# A minibinder against a Bacteroides DUF4891 domain-containing protein

A tryptophan stands out from one strand of this DUF4891 domain-containing protein from Bacteroides, forming an aromatic patch with a phenylalanine and a loop tyrosine. The 88-residue minibinder starts with a helix across that patch and a strand paired with the target's backbone. All structures and binding changes here are computed, and none has been checked by measurement.

Target sequence: MKAFLPLLLSFFFIISCQQHKEATISPIDEEDELQEEADSLPRATAIFWLDKYHMKELKKDDVLTFRTAKAKVIIRNDGTIELLSFVEQQSGNAQRYIRYRLKDFKVKKILMDNGYINPGEQYVQLRYIPALARRVK

Starting binder: MKFAVYQADGDNPLYIEVDADGFSERSVAIAAAAFAAVRLAGDEPEQKFLIVDVEELSEETYRVILRDENGKEYDLIVRPSEEGPVFQ

Folding the sequences together gives this model.
Amino acid sequence: MKAFLPLLLSFFFIISCQQHKEATISPIDEEDELQEEADSLPRATAIFWLDKYHMKELKKDDVLTFRTAKAKVIIRNDGTIELLSFVEQQSGNAQRYIRYRLKDFKVKKILMDNGYINPGEQYVQLRYIPALARRVK
Amino acid sequence: MKFAVYQADGDNPLYIEVDADGFSERSVAIAAAAFAAVRLAGDEPEQKFLIVDVEELSEETYRVILRDENGKEYDLIVRPSEEGPVFQ
């Protein structure tokens, strides 16, 4: 318990590049190449968390569920996101919830200014908490 | 609120941002651990984590053990971070 903390903090900037953002924003030439059917699947340029934390008080023995929907979107210069279509079929409840959350979602300006996320039409992964989606039905 | 989340076996931290409004410090730490676990678990369309254990190691520092559907456990150390570095 010792010397963990100081060393880890000093590695912060070096680690952010390799911290297993395994294909979150990284180049796209991996397992989507497995078997030929993967070649037809679009690659996402980013992952956006639509929910940061809107759950009840969490405790031991609770189960947390997360879902991800890949979607074709337009990212505008002001960071707003327009949903065009889903790559995989989504339930009506999921679609309504995702659209509801996207209304107030904005890509952080610093991510766009440094070229990490560019405006325009692209595929992204939209991650959300299904328990919160039930409230919107 | 921003957190550094460490794997107990010595990997580099993940930096996680969580909305803390209206929740206990313990609950927010569990959420931060879960968000880190989702990033560690890879690209599945649905991911579920059982909260196996939560222990306060010291003020503001928590150990959270999660288990995914494959039985893999994530033994994570969560503490506040004044560094607010990363895209999330």

## The helix over the aromatic patch

The first candidate changes the binder's asparagine 12 to isoleucine, leucine 14 to glutamate, phenylalanine 35 to leucine and aspartate 43 to threonine. Only Phe35 has firm contacts, with target Trp49, Lys52, Tyr53 and Phe66. Predicted binding is sharply down from the start. No reliable pose emerges, and no single edit can be blamed.

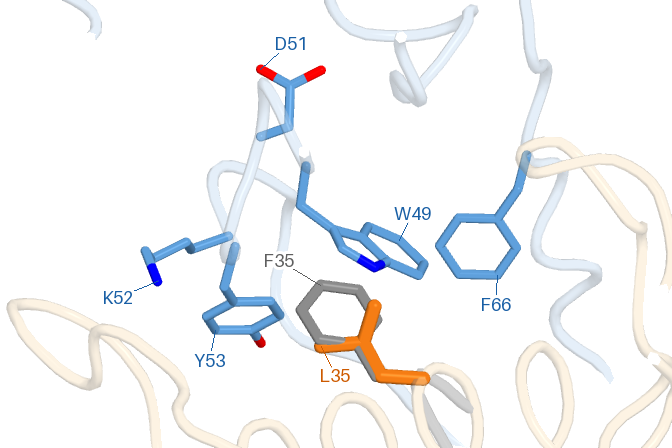
Phenylalanine 35 (gray) to leucine (orange), overlaid on the earlier pose, with target residues including Trp49, Tyr53 and Phe66 in blue. Throughout, dashed lines are the polar contacts of just the one model drawn; the text goes by what most predictions agree on, which may be fewer bonds.

The next candidate changes aspartate 19 to asparagine, alanine 31 to leucine, phenylalanine 35 to methionine and arginine 39 to glutamine. Alongside the binder's Phe35, Asp19 touches target Lys52, Ala31 meets target Tyr53, and Arg39 makes only glancing contact. The predicted outcome is an improvement, and all four edits carry forward. In a shifted pose, Leu31 reaches target Met55 and Phe66, Met35 covers target Trp49 and Phe66, and binder Asp43 gains a salt bridge to target Lys70. Better hydrophobic fit is plausible, though the credit belongs to the group.

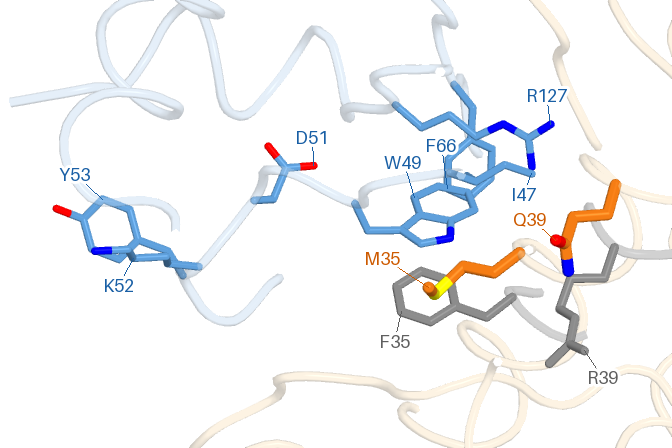
Phenylalanine 35 to methionine and arginine 39 to glutamine, near target Ile47, Trp49, Tyr53, Phe66 and Arg127.

## The strand and loop flanking the helix

Valine 52 to isoleucine enlarges a binder strand residue that grazes target Lys60. According to the prediction, this variant binds much like the best design so far, so valine stays. Although the pose shifts, isoleucine still only brushes that lysine, probably leaving its extra carbon little to do.

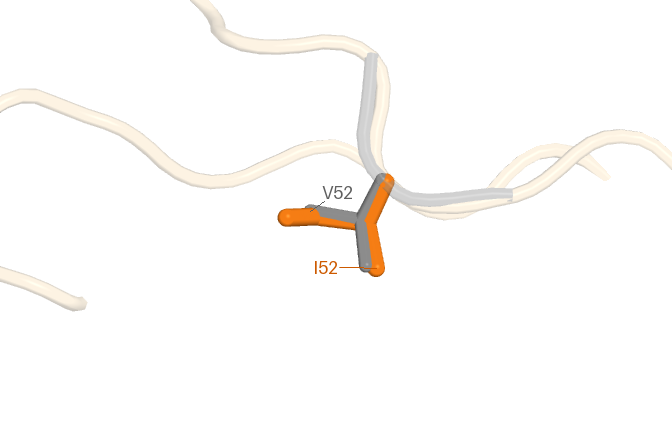
Valine 52 to isoleucine, with the old binder overlaid on the new pose and no target residue near enough to draw.

Phenylalanine 23 to methionine replaces a binder loop ring lying against target His54, Met55 and Lys56. The edit appears beneficial to predicted binding and is kept. Met23 settles against target Tyr53 and Met55, while binder Val18 gains contact with that tyrosine and binder Asp21 forms a backbone hydrogen bond to it. The slimmer side chain may let the two backbones meet more favorably.

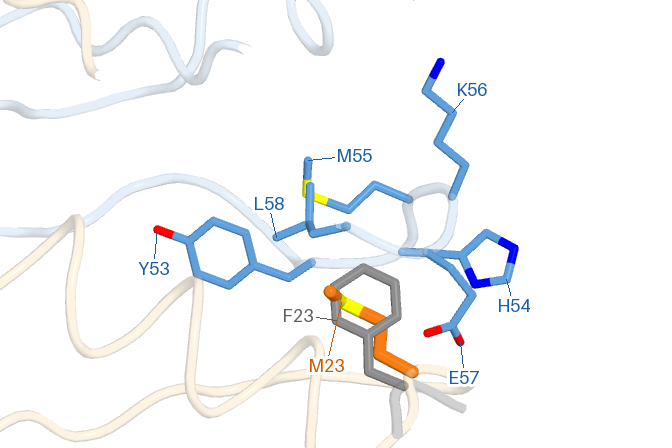
Phenylalanine 23 to methionine, beside target Tyr53 through Leu58.

## Along the helix face

Methionine 35 to leucine alters the binder's contact with target Trp49, Tyr53 and Phe66. It seems to diminish modelled affinity, so methionine stays. Leucine touches the same rings, but binder Val18 loses target Tyr53. A branched side chain may adapt less easily to this surface.

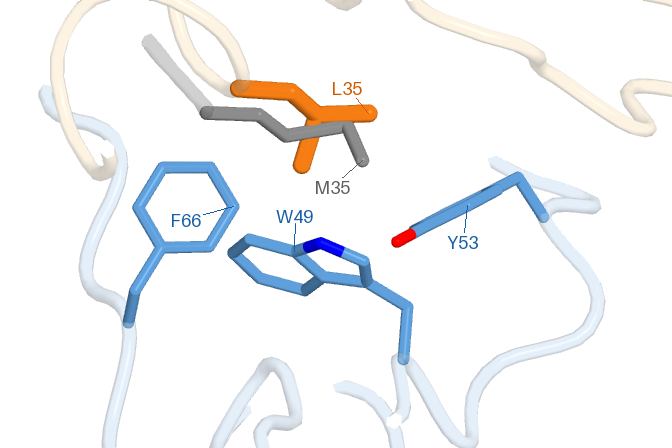
Methionine 35 to leucine, against target Trp49, Tyr53 and Phe66.

Valine 38 to alanine trims a binder residue resting on target Trp49, Phe66 and Arg127. Predicted binding is up, making this the best design so far. Alanine keeps the aromatic contacts, and its backbone hydrogen-bonds to the arginine, as does that of binder Gly42. Binder Gln39 now touches target Ile47 and hydrogen-bonds to target Trp49. Removing bulk probably lets the helix end sit closer.

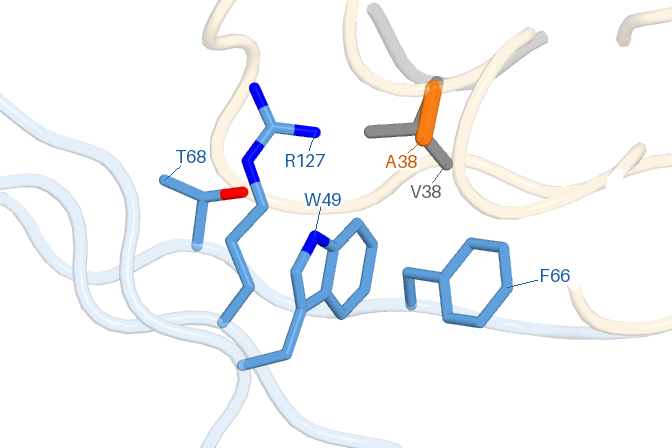
Valine 38 to alanine, among target Trp49, Phe66, Thr68 and Arg127.

One candidate combines isoleucine 30 to valine, alanine 34 to glycine, glutamine 39 to tryptophan and glycine 42 to isoleucine. The old residues contact, respectively, the target's Leu58, Phe66, Ile47 with Trp49, and Arg127. The computed outcome is a steep decline, and the set is dropped. Without a trustworthy pose, contacts cannot explain it, though glycine could loosen the helix and the larger residues could crowd its end.

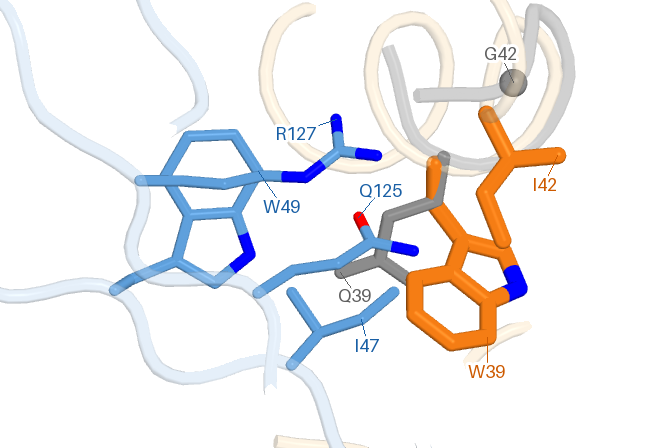
Glutamine 39 to tryptophan and glycine 42 to isoleucine, overlaid on the earlier pose near target Ile47, Trp49, Gln125 and Arg127.

## The loop and the tail

Methionine 23 to phenylalanine restores the binder's original ring where methionine touches target Tyr53 and Met55. The variant is predicted to bind far worse than the best design so far and is discarded. The ring returns to target His54, Met55 and Lys56, while target Tyr53 loses binder Val18 and its backbone hydrogen bonds with binder Asn19 and Asp21. This supports the idea that position 23 governs how the loop sits.

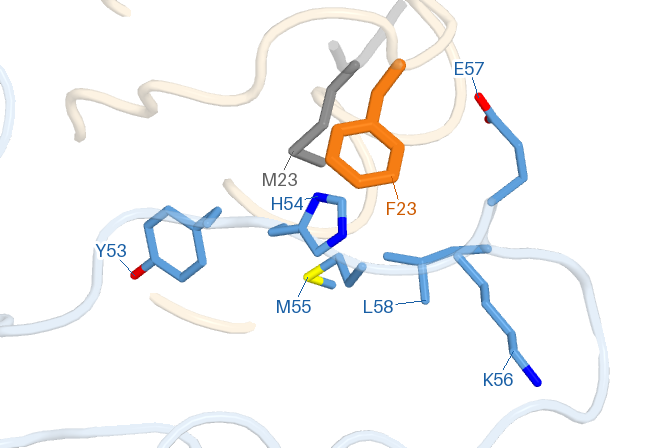
Methionine 23 to phenylalanine, beside target Tyr53 through Leu58.

Glutamine 88 to alanine shortens the binder's terminal residue, which touches target Phe105 and hydrogen-bonds to the backbone of target Trp49, Lys106 and Lys108. The edit appears inconsequential for predicted binding and is not kept. Alanine merely grazes the tryptophan, suggesting that those terminal contacts contribute little.

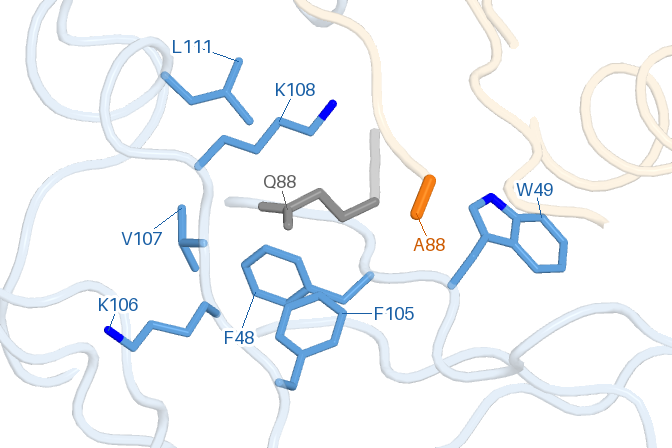
Glutamine 88 to alanine, near target Trp49, Phe105, Lys106 and Lys108.

Aspartate 21 to histidine changes a binder residue whose backbone hydrogen-bonds to target Tyr53 and His54. It seems to leave modelled affinity intact, and aspartate stays. Only the bond to the tyrosine survives, presumably because that backbone pairing tolerates either side chain.

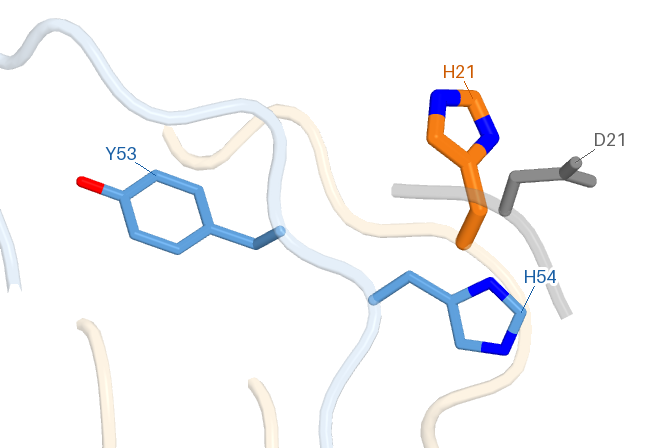
Aspartate 21 to histidine, beside target Tyr53 and His54.

Glycine 22 to serine adds a side chain where the binder skims target His54. Predicted binding is essentially flat, so glycine remains. Serine only brushes target His54 and Glu57, probably too lightly to matter.

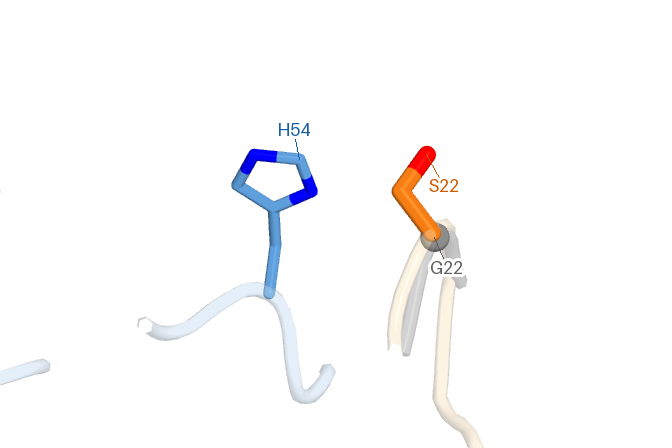
Glycine 22 to serine, beside target His54.

## Across the strand, helix and tail

Lysine 48 to methionine removes a charge from the binder's paired strand, where lysine rests on target Thr65. The predicted outcome is a large decline, and lysine stays. The pose shifts, placing methionine against target Phe48, Phe105, Val107, Lys108 and Leu111, while binder Val18, Asn19 and Asp21 lose their hold on target Tyr53. The new hydrophobic side chain may favor another patch at the loop's expense.

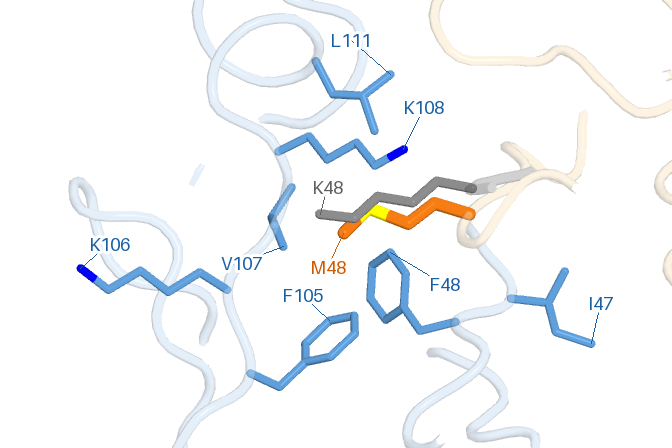
Lysine 48 to methionine, with the old binder overlaid on the new pose near target Phe48, Phe105, Val107 and Leu111.

Leucine 31 to threonine puts a smaller, polar residue where the binder helix spans target Tyr53 and Phe66. According to the prediction, it binds worse than the best design so far, so leucine is retained. Threonine touches target Met55 instead, and binder Val18, Asn19 and Asp21 again lose their contacts with the tyrosine. It probably lacks the nonpolar reach to bridge the rings.

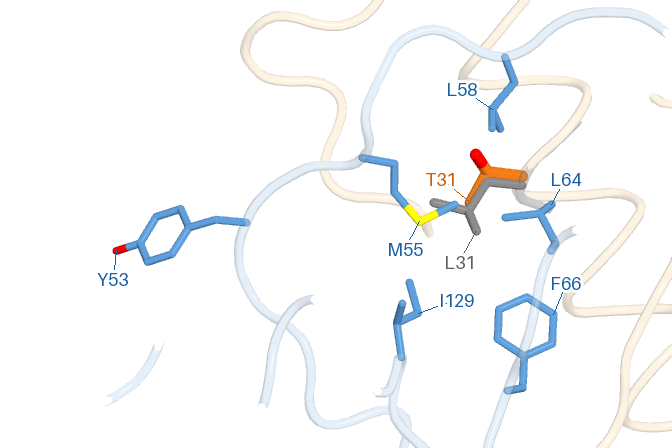
Leucine 31 to threonine, among target Tyr53, Met55, Leu58 and Phe66.

Another candidate changes glutamate 46 to glutamine, proline 85 to isoleucine, valine 86 to tryptophan and glutamine 88 to isoleucine. Binder Glu46 touches target Thr65 and forms a salt bridge with target Arg67. In the tail, Pro85 meets target Tyr116, Val86 grazes target Leu111, and Gln88 makes the contacts described earlier. The set appears neutral for predicted binding and is not adopted. A hydrogen bond replaces the salt bridge, Ile85 and Trp86 both touch target Tyr116, and Ile88 has no lasting partner. These positions may be tolerant, or gains and losses may cancel.

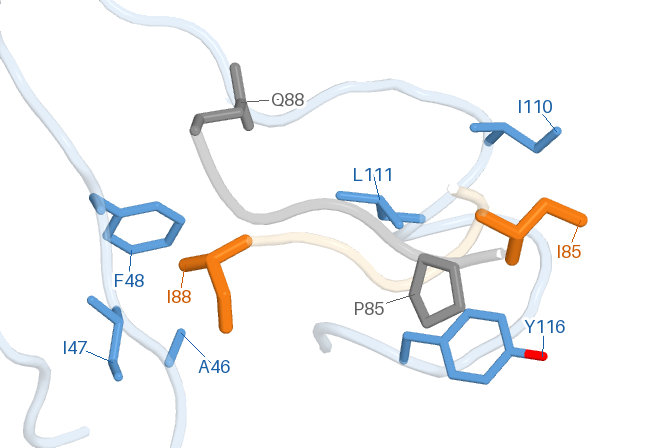
Glutamine 88 to isoleucine and proline 85 to isoleucine, with the old binder overlaid on the new pose near target Phe48, Leu111 and Tyr116.

## Around the target's tyrosine and tryptophan

Asparagine 19 to aspartate, methionine 23 to phenylalanine, leucine 31 to alanine and alanine 38 to valine together restore starting binder residues. Beforehand, the first three contact target Tyr53, and Ala38 meets target Trp49, Phe66 and Arg127. The combination seems to diminish modelled affinity greatly and is dropped. Asp19 pairs with the backbone of target Lys52, Phe23 spreads along target Tyr53 through Glu57, Ala31 touches target His54, and Val38 lacks the hydrogen bond to target Arg127. Binder Asp21 also loses its backbone bonds to the target. A displaced loop is a likely cause, though the edits' shares cannot be separated.

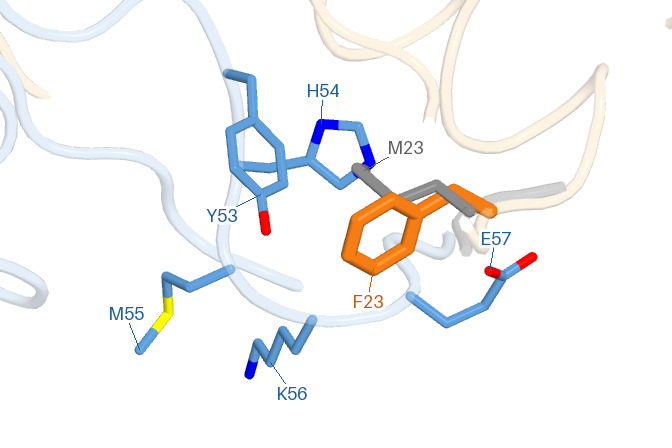
Methionine 23 to phenylalanine, with the old binder overlaid on the new pose beside target Tyr53 through Glu57.

Methionine 35 to phenylalanine places a ring where the binder meets target Trp49, Tyr53 and Phe66. Predicted binding is down from the best design so far, and methionine stays. Phenylalanine keeps those partners, but binder Val18 loses target Tyr53 and binder Gln39 loses its hydrogen bond to target Trp49. Like leucine, it may fit only by nudging its neighbors.

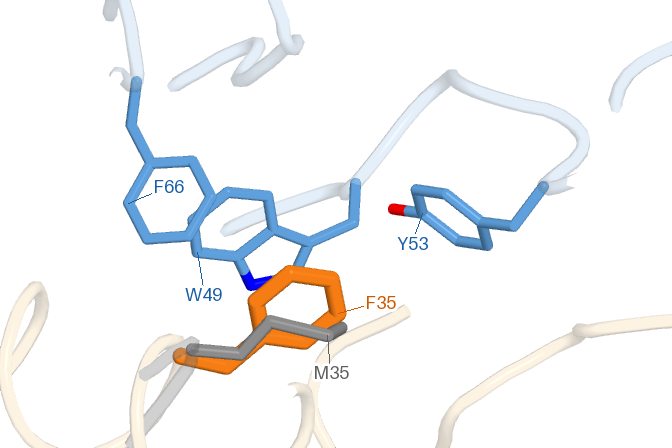
Methionine 35 to phenylalanine, against target Trp49, Tyr53 and Phe66.

## The whole interface

The overall best binder carries Asn19, Met23, Leu31, Met35, Ala38 and Gln39. It is predicted to bind far better than the start, with a confidently modelled interface.

Final binder: MKFAVYQADGDNPLYIEVNADGMSERSVAILAAAMAAAQLAGDEPEQKFLIVDVEELSEETYRVILRDENGKEYDLIVRPSEEGPVFQ

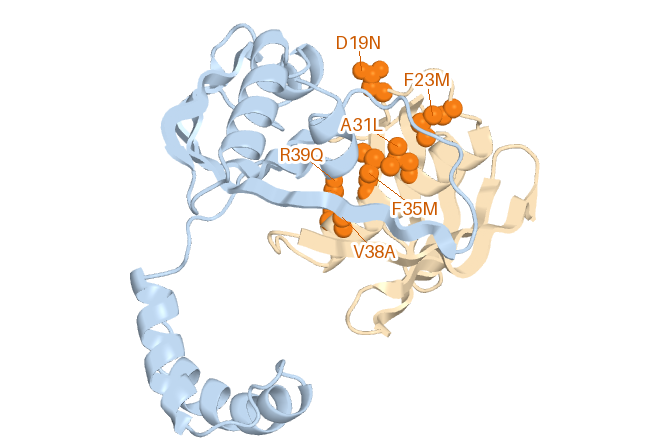
The final complex, with the target pale blue, the binder pale orange and side chains that differ from the start as orange spheres.

The predictions favor a binder helix fitted closely to the target's Trp49, Tyr53 and Phe66, with leucine's nonpolar reach at 31, flexible methionine at 35 and small alanine at 38. At the helix end, the favored arrangement has Gln39 hydrogen-bonded to target Trp49 and the binder's backbone to target Arg127. Methionine is also preferred at 23, apparently helping binder residues 19 and 21 pair with the backbone of target Tyr53. Binder residues 45 to 51 run along the target's strand from Asp61 to Thr68, with lysine favored at 48.

On the binder, the predictions argue against phenylalanine at 23, threonine at 31, leucine or phenylalanine at 35, valine at 38 and methionine at 48. The single edits at 21, 22, 52 and 88 make little computed difference. What this target seems to reward most is side chains that cover its aromatic patch while leaving the neighboring hydrogen bonds in place.